Reading a Nanobody Interface on a Phasin Family Protein, One Mutation at a Time

The target is a Phasin family protein from the Rhizobium/Agrobacterium group: MDWNNILTKQADTARRAVQSVPRILSHPALSFDQCTRLLTEITSTRFKLDMIQARIVAEGAPLSFTTVAAQLGQIWAELSNATAQRLKAFDEPIAA

The starting binder is a nanobody, numbered sequentially along the chain: EVQLVESGGGQVETGGSLRLSCQASGSALSEYIVAWFRQRPGKEREFVATISGSGRYTTYGSSVKGRFTISRDNAKSTVYLQMNSLKPEDTAVYYCYAIRGGPNSWGQGTQVTVSS

In silico complex, binder last:
């Protein structure tokens, strides 16, 4: 019951991020500082999901909850990769 | 995959300085944006600093800006965190993180203890 509520809140957060992160990353005025701030938020969320998954196992809760947590983690991994690729673009020279 | 090892932690008095190192093996660190995070007792991991692959771009968390400096030596596959004017609230385990979205991008952490 408690895990169902926790994971529902995490799914809502992920759903909003799937919509907003690509839009932020495409903004033409995005700075390195802004992109770094986005990535730190994504990284913090991934860490939180890792701790949720470990706690589900430690408490002996149904392992179906770990499947849901892993699915959410995959979404954040994809957002992290997209954000990291955008960050790497700041170092790339721009063709004249 | 990249493997990261932090070092340089220890005990220091308030106002003191430490330099942390993050050394990579397995992959060239120049391919990665690198960040430092820290975890204070009883708190969630928080952002400290980041540096781009070339070293041209850096960003700092507000609580450390002006006191900490992130840098890199890509020839040595090493990123540094120079920590000056240390305060008791800087006491934490410090982690380096190679930003690429992979699961094994964290180091093991190094303890920094700032005594009053």
């Amino acid at each position: 019951m408690d895990w169902n509520n926790i994971l529902t809140k995490q799914a809502d957060t992920a759903r909003r991020a799937v919509q907003s992160v690509p839009r932020i990353l495409s903004h033409p005025a995005l700075s390195f500082d802004q992109c770094t701030r986005l990535l730190t938020e994504i990284t913090s969320t991934r860490f939180k999901l890792d701790m949720i998954q470990a706690r589900i196992v430690a408490e002996g809760a149904p392992l179906s909850f770990t499947t849901v947590a892993a699915q959410l983690g995959q979404i954040w991994a994809e957002l992290s990769n997209a954000t990291a690729q955008r960050l790497k673009a700041f170092d790339e020279p721009i063709a004249a | 995959e990249v493997q990261l090892v932090e070092s340089g932690g220890g005990q220091v008095e308030t106002g003191g300085s430490l330099r942390l190192s993050c050394q990579a093996s397995g992959s060239a660190l120049s391919e990665y944006i690198v960040a430092w995070f820290r975890q204070r007792p009883g708190k969630e991991r928080e952002f400290v600093a980041t540096i781009s692959g070339s070293g041209r771009y850096t960003t700092y968390g507000s609580s450390v800006k002006g006191r900490f400096t992130i840098s890199r030596d890509n020839a040595k596959s090493t990123v540094y965190l120079q920590m000056n004017s240390l305060k008791p609230e800087d006491t934490a385990v410090y982690y380096c993180y190679a930003i690429r979205g992979g699961p094994n991008s964290w180091g093991q952490g190094t303890q920094v203890t700032v005594s009053s």

Every structure and every binding outcome discussed here was calculated; none was measured in an experiment.

Would you be so kind as to tell me whether the mutant with alanine in place of Ser52 and histidine in place of Arg100 binds the target more tightly or more loosely than the baseline, which for now is the starting nanobody? Prediction: neither; it binds about as well, and the baseline stays. Ser52, in CDR2, lies against the target's Phe32 and hydrogen-bonds to its Asp91. Ala52 keeps the first contact and loses the second. Arg100, in CDR3, only grazes the target's Asn81, and His100 settles on nothing. The neighboring Gly102 gains a backbone hydrogen bond to the target's Arg46, which may help offset the loss.

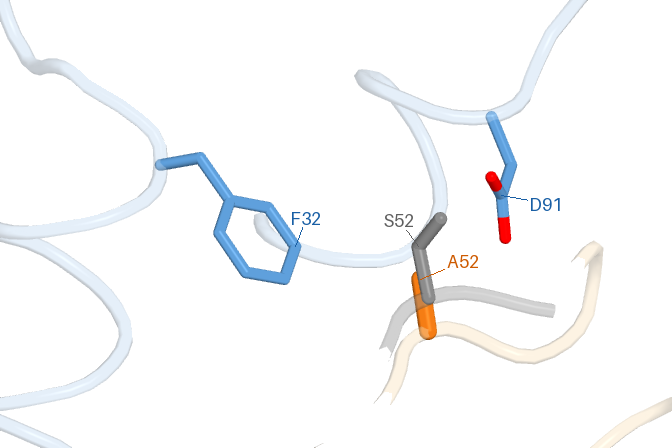
Alanine in place of Ser52, near the target's Phe32 and Asp91, with the old side chain gray, the new one orange and the target's residues blue. Only one of the repeated predictions is pictured each time, with dashes for its possible hydrogen bonds; the discussion ignores those that don't recur across predictions.

Would the mutant with proline in place of Thr50 be preferred over the baseline for engaging the target? Prediction: no, the baseline binds better, and it is kept. Thr50 sits in CDR2, where its small side chain touches the target's Phe32 and Thr36. With Pro50, the model no longer finds a placement on the target that can be trusted, so there are no new contacts to compare. Proline is more rigid than threonine, and that stiffness perhaps disturbs the loop.

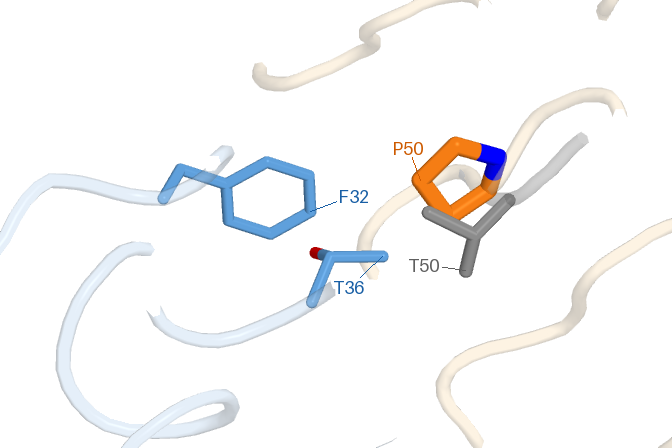
Proline in place of Thr50, with the target's Phe32 and Thr36.

Can you tell me, please, whether binding gets worse or better with asparagine in place of Thr59 and phenylalanine in place of Ile99? Prediction: most likely neither, and the baseline is unchanged. Thr59, in CDR2, hydrogen-bonds to the target's Asp33 and leans on both Asp33 and Thr36. Asn59 keeps everything except the touch on Thr36. In CDR3, Ile99 contacts the target's Leu39 and Ala84, while Phe99 reaches only Leu39. Ile33, in CDR1, picks up Ala84 instead. Asparagine is polar like threonine, which probably explains why the bond to Asp33 survives.

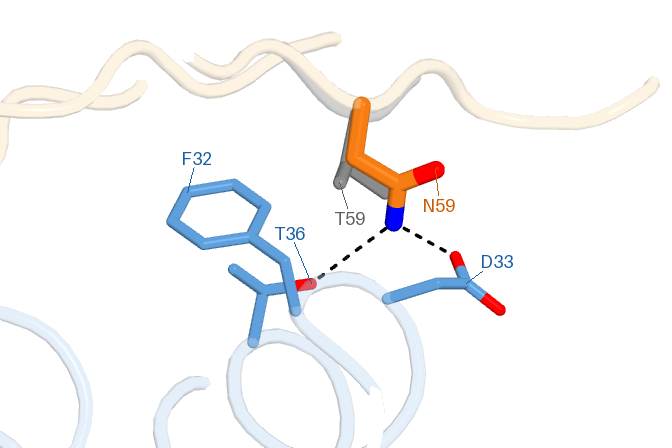
Asparagine in place of Thr59, with the target's Phe32, Asp33 and Thr36.

Now take glycine in place of Ser52, isoleucine in place of Thr59 and methionine in place of Arg100. Does this mutant bind more tightly or more loosely than the baseline? Prediction: far more loosely, unfortunately, so none of the three is carried forward. The model cannot settle the mutant on the target, and the old contacts are all we have to reason from. Ser52 and Thr59 each offer a hydrogen bond, to the target's Asp91 and Asp33, while Arg100 contributes little. The side chains of glycine and isoleucine cannot form such bonds, which may be part of the trouble. The three mutations came together, so the blame cannot be divided.

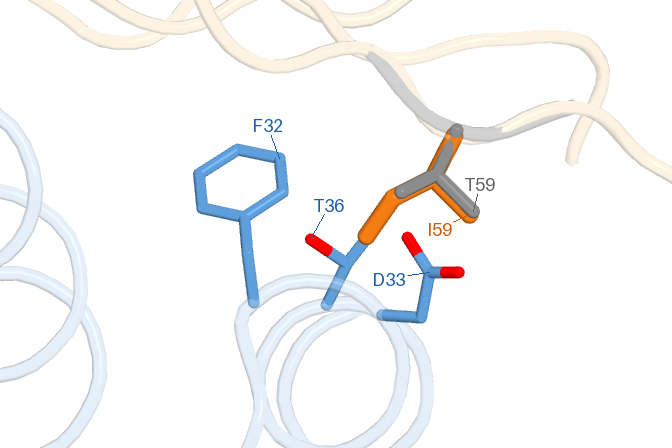
Isoleucine in place of Thr59, laid onto the earlier design's pose, with the target's Phe32, Asp33 and Thr36.

Would the mutant with arginine in place of Ser54 be preferred over the baseline? Prediction: no; neither binds better, and the baseline stands. Ser54, in CDR2, meets the target's Asp91 in three ways: a backbone hydrogen bond, a side-chain hydrogen bond and direct packing. Arg54 gives up the side-chain bond and keeps the other two, while Ile33 gains a contact with the target's Ala84. Arginine's positive charge should at least be compatible with a negative aspartate, which may be why the change is tolerated.

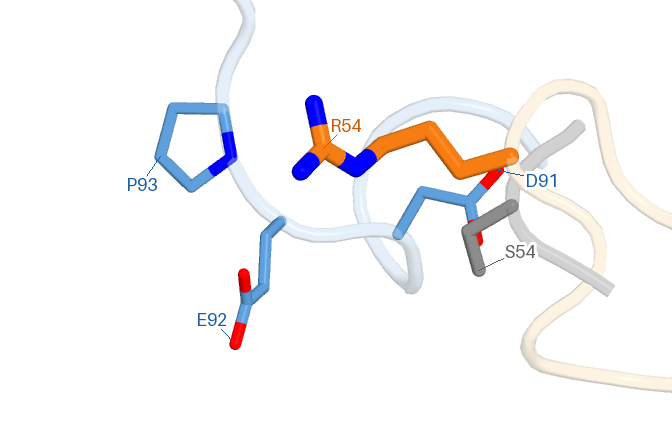
Arginine in place of Ser54, with the target's Asp91, Glu92 and Pro93.

Does binding get worse or better with arginine in place of Thr50, lysine in place of Tyr97 and alanine in place of Gly102? Prediction: much worse, most likely, and the baseline does not move. Thr50 fits against the target's Phe32 and Thr36, and Tyr97, in CDR3, rests on its Thr43. Gly102, also in CDR3, has only a light touch on Arg46. The mutant has no dependable pose. Long, charged side chains replace a small one at 50 and an aromatic one at 97, a likely poor exchange, though the prediction does not say which mutation matters most.

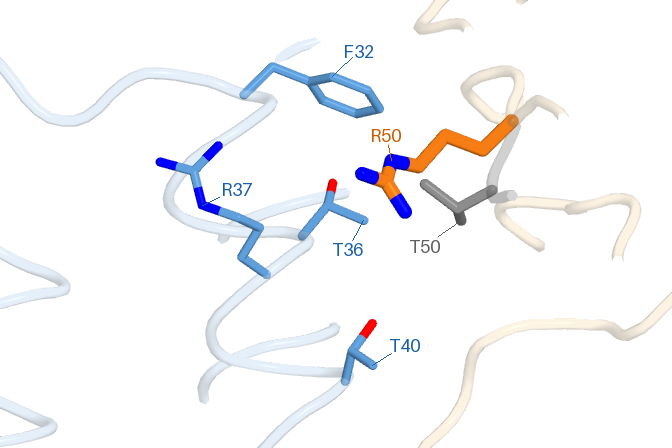
Arginine in place of Thr50, with the target's Phe32, Thr36, Arg37 and Thr40.

Here are leucine in place of Ser52, tyrosine in place of Arg56 and tyrosine in place of Gly102. More tightly than the baseline, or more loosely? Prediction: far more loosely, and all three are set aside. In the baseline, Arg56, in CDR2, forms a salt bridge with the target's Asp91 and also hydrogen-bonds to that residue's backbone. Ser52 adds its own hydrogen bond to Asp91. Neither leucine nor tyrosine carries a positive charge, so the salt bridge cannot be rebuilt, and that may contribute. No reliable pose emerges, and the separate effects remain unknown.

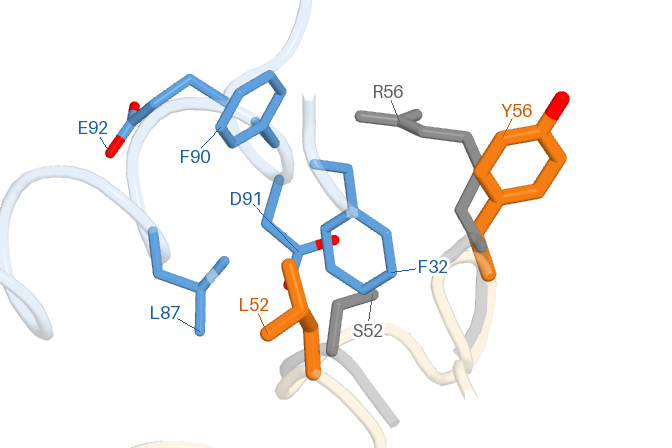
Leucine in place of Ser52 and tyrosine in place of Arg56, with the target's Phe32, Leu87, Phe90, Asp91 and Glu92.

Would the mutant with glutamate in place of Tyr57 be preferred for engaging the target? Prediction: no, the baseline binds better and remains in place. Tyr57, in CDR2, lays its ring against two of the target's aromatic residues, Phe32 and Phe90. Glu57 has no ring to offer, and the model loses its trustworthy placement of the binder. This mutation stands alone, so the result belongs to position 57. The likely reason is the loss of an aromatic partner for the two phenylalanines.

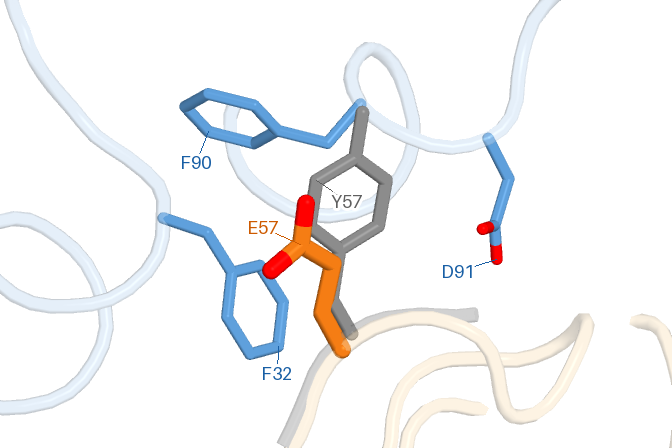
Glutamate in place of Tyr57, with the target's Phe32, Phe90 and Asp91.

Can you tell me whether binding gets worse or better with glutamine in place of Asn104? Prediction: better, most likely, and Gln104 joins the baseline. Asn104, near the end of CDR3, makes no lasting contact with the target. Glutamine carries the same polar group on a slightly longer chain, and it just reaches the target's Arg46. The extra length may help, but so light a contact hardly accounts for the gain by itself.

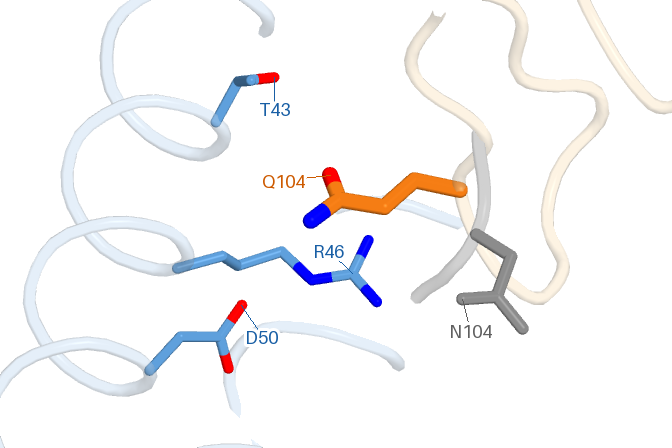
Glutamine in place of Asn104, with the old binder laid onto the new pose and the target's Thr43, Arg46 and Asp50.

With Gln104 in the baseline, consider leucine in place of Gly53 and alanine in place of Pro103. More tightly or more loosely? Prediction: more tightly than the baseline, so both mutations are carried forward. Gly53, in CDR2, gives a backbone hydrogen bond to the target's Asp91. Leu53 keeps it and adds a side chain that rests on Lys88, probably against the carbon portion of that lysine. Position 103, in CDR3, has no steady contact before or after. Gly102 gains a backbone bond to Arg46, while Arg56 loses its bond to the backbone of Asp91 and Ile99 loses Ala84. The pair shares the credit.

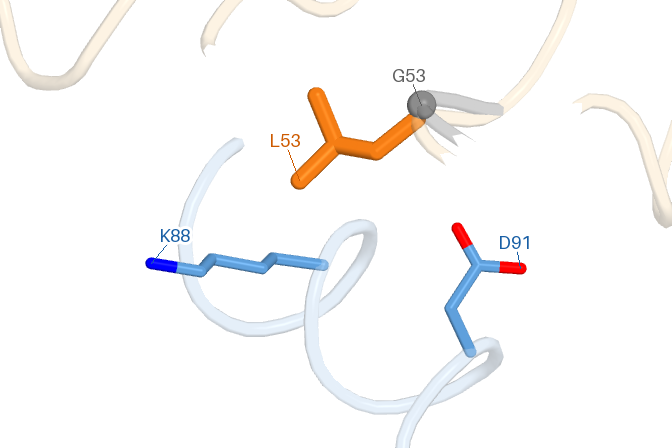
Leucine in place of Gly53, with the target's Lys88 and Asp91.

Would the mutant with aspartate in place of Ser52 and valine in place of Tyr57 be preferred over this baseline? Prediction: no, the baseline binds far better, and it is retained. Ser52 still touches the target's Phe32 and hydrogen-bonds to Asp91, and Tyr57 still covers Phe32 and Phe90. The mutant cannot be placed with any assurance. Asp52 would bring a negative charge toward a residue that is already negative, a plausible source of repulsion. Valine also removes the ring at 57, and the two effects cannot be separated.

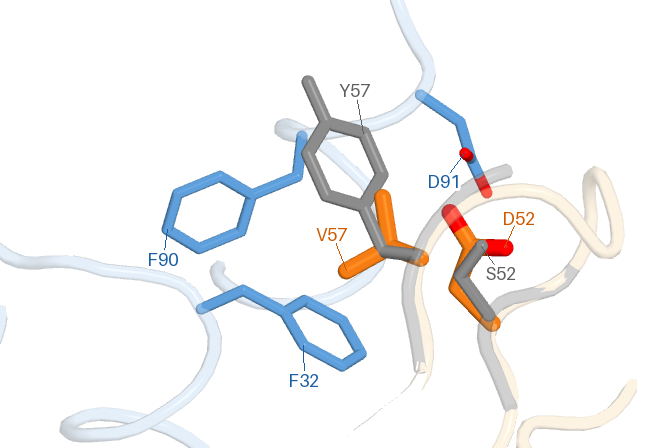
Aspartate in place of Ser52 and valine in place of Tyr57, laid onto the earlier design's pose, with the target's Phe32, Phe90 and Asp91.

Does binding get worse or better with asparagine in place of Ser52, aspartate in place of Tyr57 and histidine in place of Gln104? Prediction: much worse, most likely, and the baseline holds. This time the pose is readable. Asn52 keeps the serine's contacts and also packs against Asp91, and His104 still rests on the target's Arg46. Asp57, however, touches Phe32 and no longer Phe90. Elsewhere, Leu53, Arg56 and Ile99 gain contacts, while Ser54, Thr59 and Tyr97 lose some. The missing ring at 57 is a reasonable suspect, but only a suspect, since three mutations arrived together.

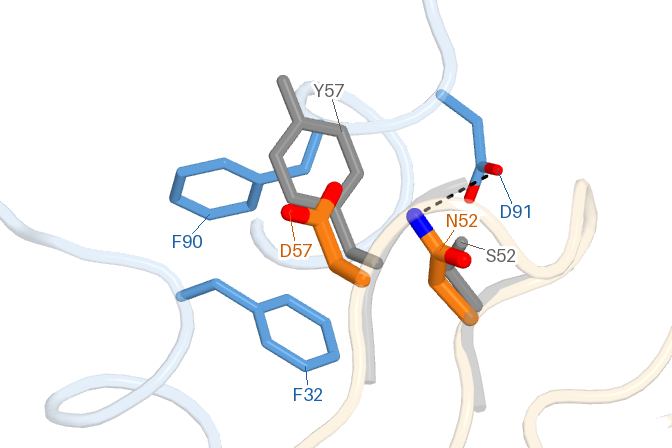
Asparagine in place of Ser52 and aspartate in place of Tyr57, with the target's Phe32, Phe90 and Asp91.

Next come serine in place of Ile33, valine in place of Ile99 and tyrosine in place of Gly102. Tighter than the baseline, or looser? Prediction: looser, unfortunately, and the baseline keeps its own residues. Tyr102 is busy: it retains the backbone bond to Arg46, packs against the target's Ala77, Glu78 and Asn81, and hydrogen-bonds to Glu78. The binder's Glu44 even gains a salt bridge with the target's Lys48. Yet Ser33 loses Leu87, and Val99 has only a faint hold on Leu39 and Ser80. The smaller side chains at 33 and 99 perhaps cost more than the new contacts repay.

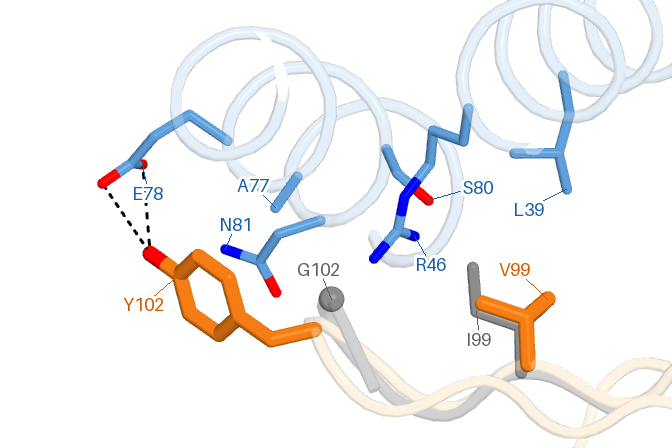
Valine in place of Ile99 and tyrosine in place of Gly102, with the target's Leu39, Arg46, Ala77, Glu78, Ser80 and Asn81.

Would the mutant with proline in place of Thr50, proline in place of Gly101 and aspartate in place of Gly102 be preferred? Prediction: no, the baseline binds better and goes on unchanged. Pro50 still meets Phe32 and Thr36, and Pro101, in CDR3, rests on the target's Ala84 and Gln85. Asp102 trades the backbone bond to Arg46 for backbone and side-chain bonds to Asn81. Ile99 and Trp106 gain contacts too, but Thr59 loses Thr36, Tyr97 loses its hydrogen bond to Thr43, and Gln104 loses Arg46. Weaker engagement of Arg46 may matter, though the contacts do not settle the question.

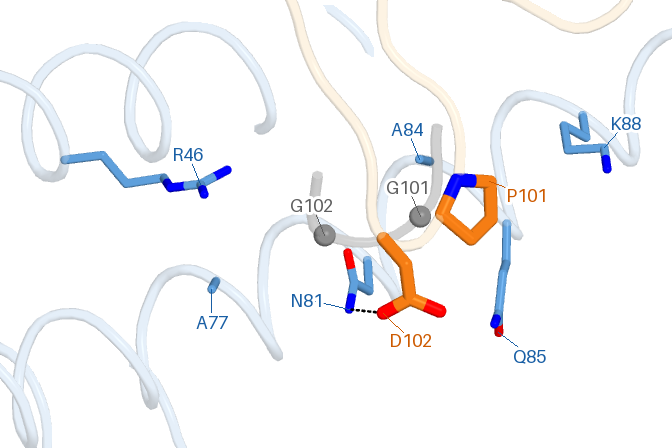
Proline in place of Gly101 and aspartate in place of Gly102, with the target's Arg46, Ala77, Asn81, Ala84, Gln85 and Lys88.

What of serine in place of Ile99: does binding get worse or better? Prediction: worse, most likely, and Ile99 stays in the baseline. Ile99 packs against the target's Leu39, one greasy side chain against another. Ser99 is small and polar, and it manages only a passing touch on Ser80. Thr59 also loses its contact with Phe32. Here the mutation is alone, so the loss can be assigned to it, most likely because serine is a poor match for leucine.

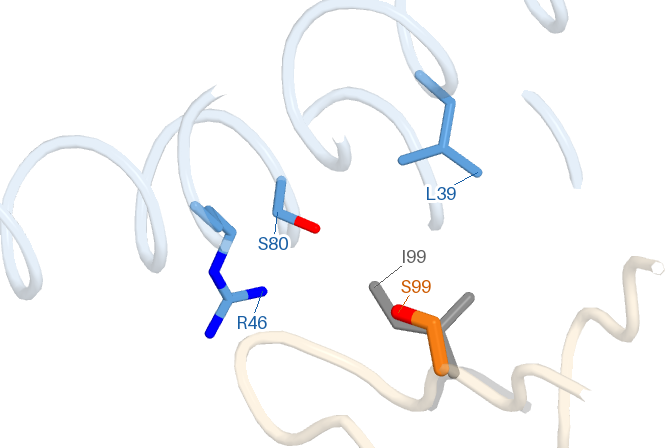
Serine in place of Ile99, with the target's Leu39, Arg46 and Ser80.

Does the mutant with glutamate in place of Ser52 bind the target more tightly or more loosely than the baseline? Prediction: far more loosely, and the serine is kept. Ser52 touches Phe32 and hydrogen-bonds to Asp91. With Glu52, no placement on the target is convincing. Nothing else has changed, so the harm traces to this one mutation. A negative side chain facing the negative Asp91 probably explains much of it.

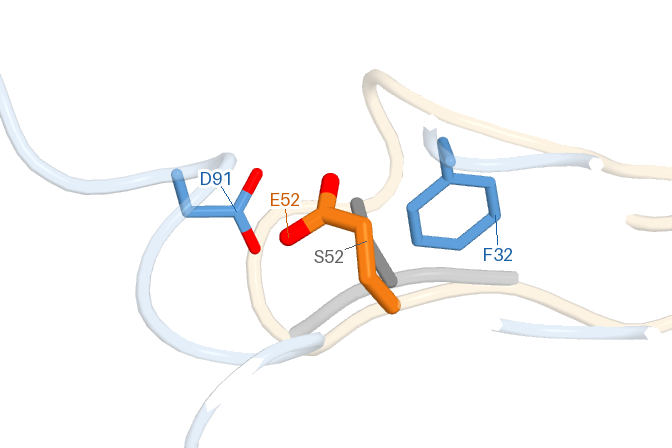
Glutamate in place of Ser52, laid onto the earlier design's pose, with the target's Phe32 and Asp91.

Would the mutant with histidine in place of Tyr97, leucine in place of Arg100 and threonine in place of Gly102 be preferred over the baseline? Prediction: yes, it binds better, and all three mutations enter the baseline. His97 still packs against Thr43 but gives up the tyrosine's hydrogen bond. Leu100 brushes Lys88, where Arg100 had no steady contact. Thr102 keeps the backbone bond to Arg46 and adds packing on Ala77 and Asn81. In CDR1, Glu31 gains a backbone bond to Lys88, and Ile33 reaches Leu39 and Ala84. The side chain that glycine lacked may help, but the three mutations share the credit.

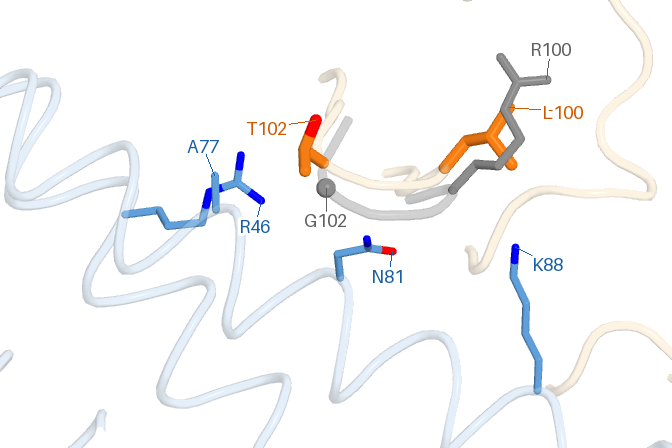
Leucine in place of Arg100 and threonine in place of Gly102, with the target's Arg46, Ala77, Asn81 and Lys88.

Against this new baseline, does binding get worse or better with asparagine in place of Thr50 and phenylalanine in place of Ile99? Prediction: much worse, most likely, and neither is adopted. Asn50 hydrogen-bonds to Thr36 and packs there, but it loses Phe32. Phe99 still rests on Leu39. Around them, Ile33 loses Leu39 and Trp106, in the framework, loses the target's Phe47. Asparagine is more polar than threonine and perhaps suits Phe32 less well. Even so, these changes look modest beside so large a predicted drop.

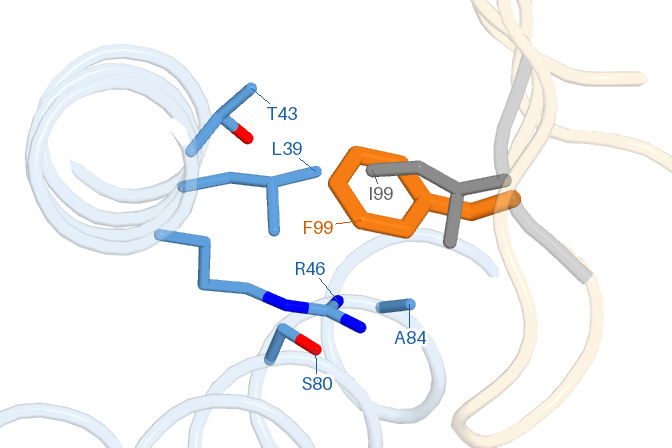
Phenylalanine in place of Ile99, with the target's Leu39, Thr43, Arg46, Ser80 and Ala84.

And asparagine in place of Ser52 with phenylalanine in place of Arg56: tighter or looser than the baseline? Prediction: looser, so both are left out. Asn52 again keeps the serine's contacts and adds packing on Asp91, as does Leu53. Phe56 finds no steady partner, where Arg56 had lightly touched Phe90 and Asp91. Ser54 loses its packing on Asp91, and Thr59 loses its packing on Asp33. Losing a positive charge near Asp91 may hurt, but the pair cannot be untangled.

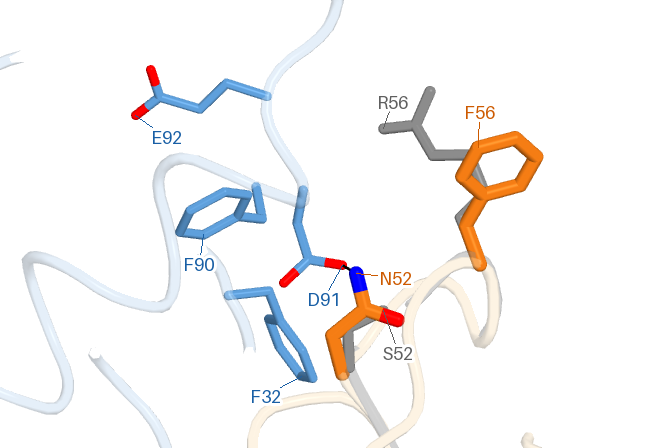
Asparagine in place of Ser52 and phenylalanine in place of Arg56, with the target's Phe32, Phe90, Asp91 and Glu92.

The best design overall is therefore the last baseline, predicted to bind far better than the starting nanobody. It carries Leu53, His97, Leu100, Thr102, Ala103 and Gln104: EVQLVESGGGQVETGGSLRLSCQASGSALSEYIVAWFRQRPGKEREFVATISLSGRYTTYGSSVKGRFTISRDNAKSTVYLQMNSLKPEDTAVYYCHAILGTAQSWGQGTQVTVSS

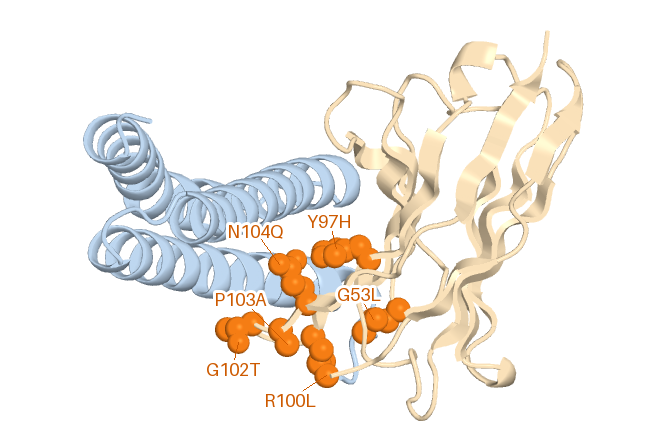
The whole final complex, with the target pale blue, the binder pale orange, and the side chains that differ from the start shown as orange spheres.

What, then, does this target want from a binder? The predictions favor a CDR2 that serves both the aromatic residues Phe32 and Phe90 and the acidic Asp33 and Asp91. Position 57 wants an aromatic ring; every replacement tried there fares worse, and glutamate does so alone. Position 52 wants something small. Alanine is tolerated alongside a change at 100, glutamate alone is strongly disfavored, and asparagine appears only in losing combinations despite keeping its contacts. Position 50 favors threonine, and position 59 a polar side chain that can bond to Asp33, though the evidence against isoleucine there comes from a combination. Position 54 accepts serine or arginine. Leucine at 53 looks useful over Lys88, with its credit shared.

In CDR3, position 99 wants a greasy side chain against Leu39, and serine is a poor substitute. Phenylalanine there gives mixed results in company. Glutamine at 104 helps on its own. Threonine at 102 belongs to a successful group, while alanine, tyrosine and aspartate there appear only in unsuccessful ones. In CDR1, Ile33 offers a greasy surface to Leu39, Ala84 and Leu87.

What to avoid, by these predictions, is negative charge facing Asp91, the loss of the ring over Phe32 and Phe90, and a small polar residue against Leu39. Nor should added contacts be trusted by themselves: several mutants gain them and are still predicted to bind less well.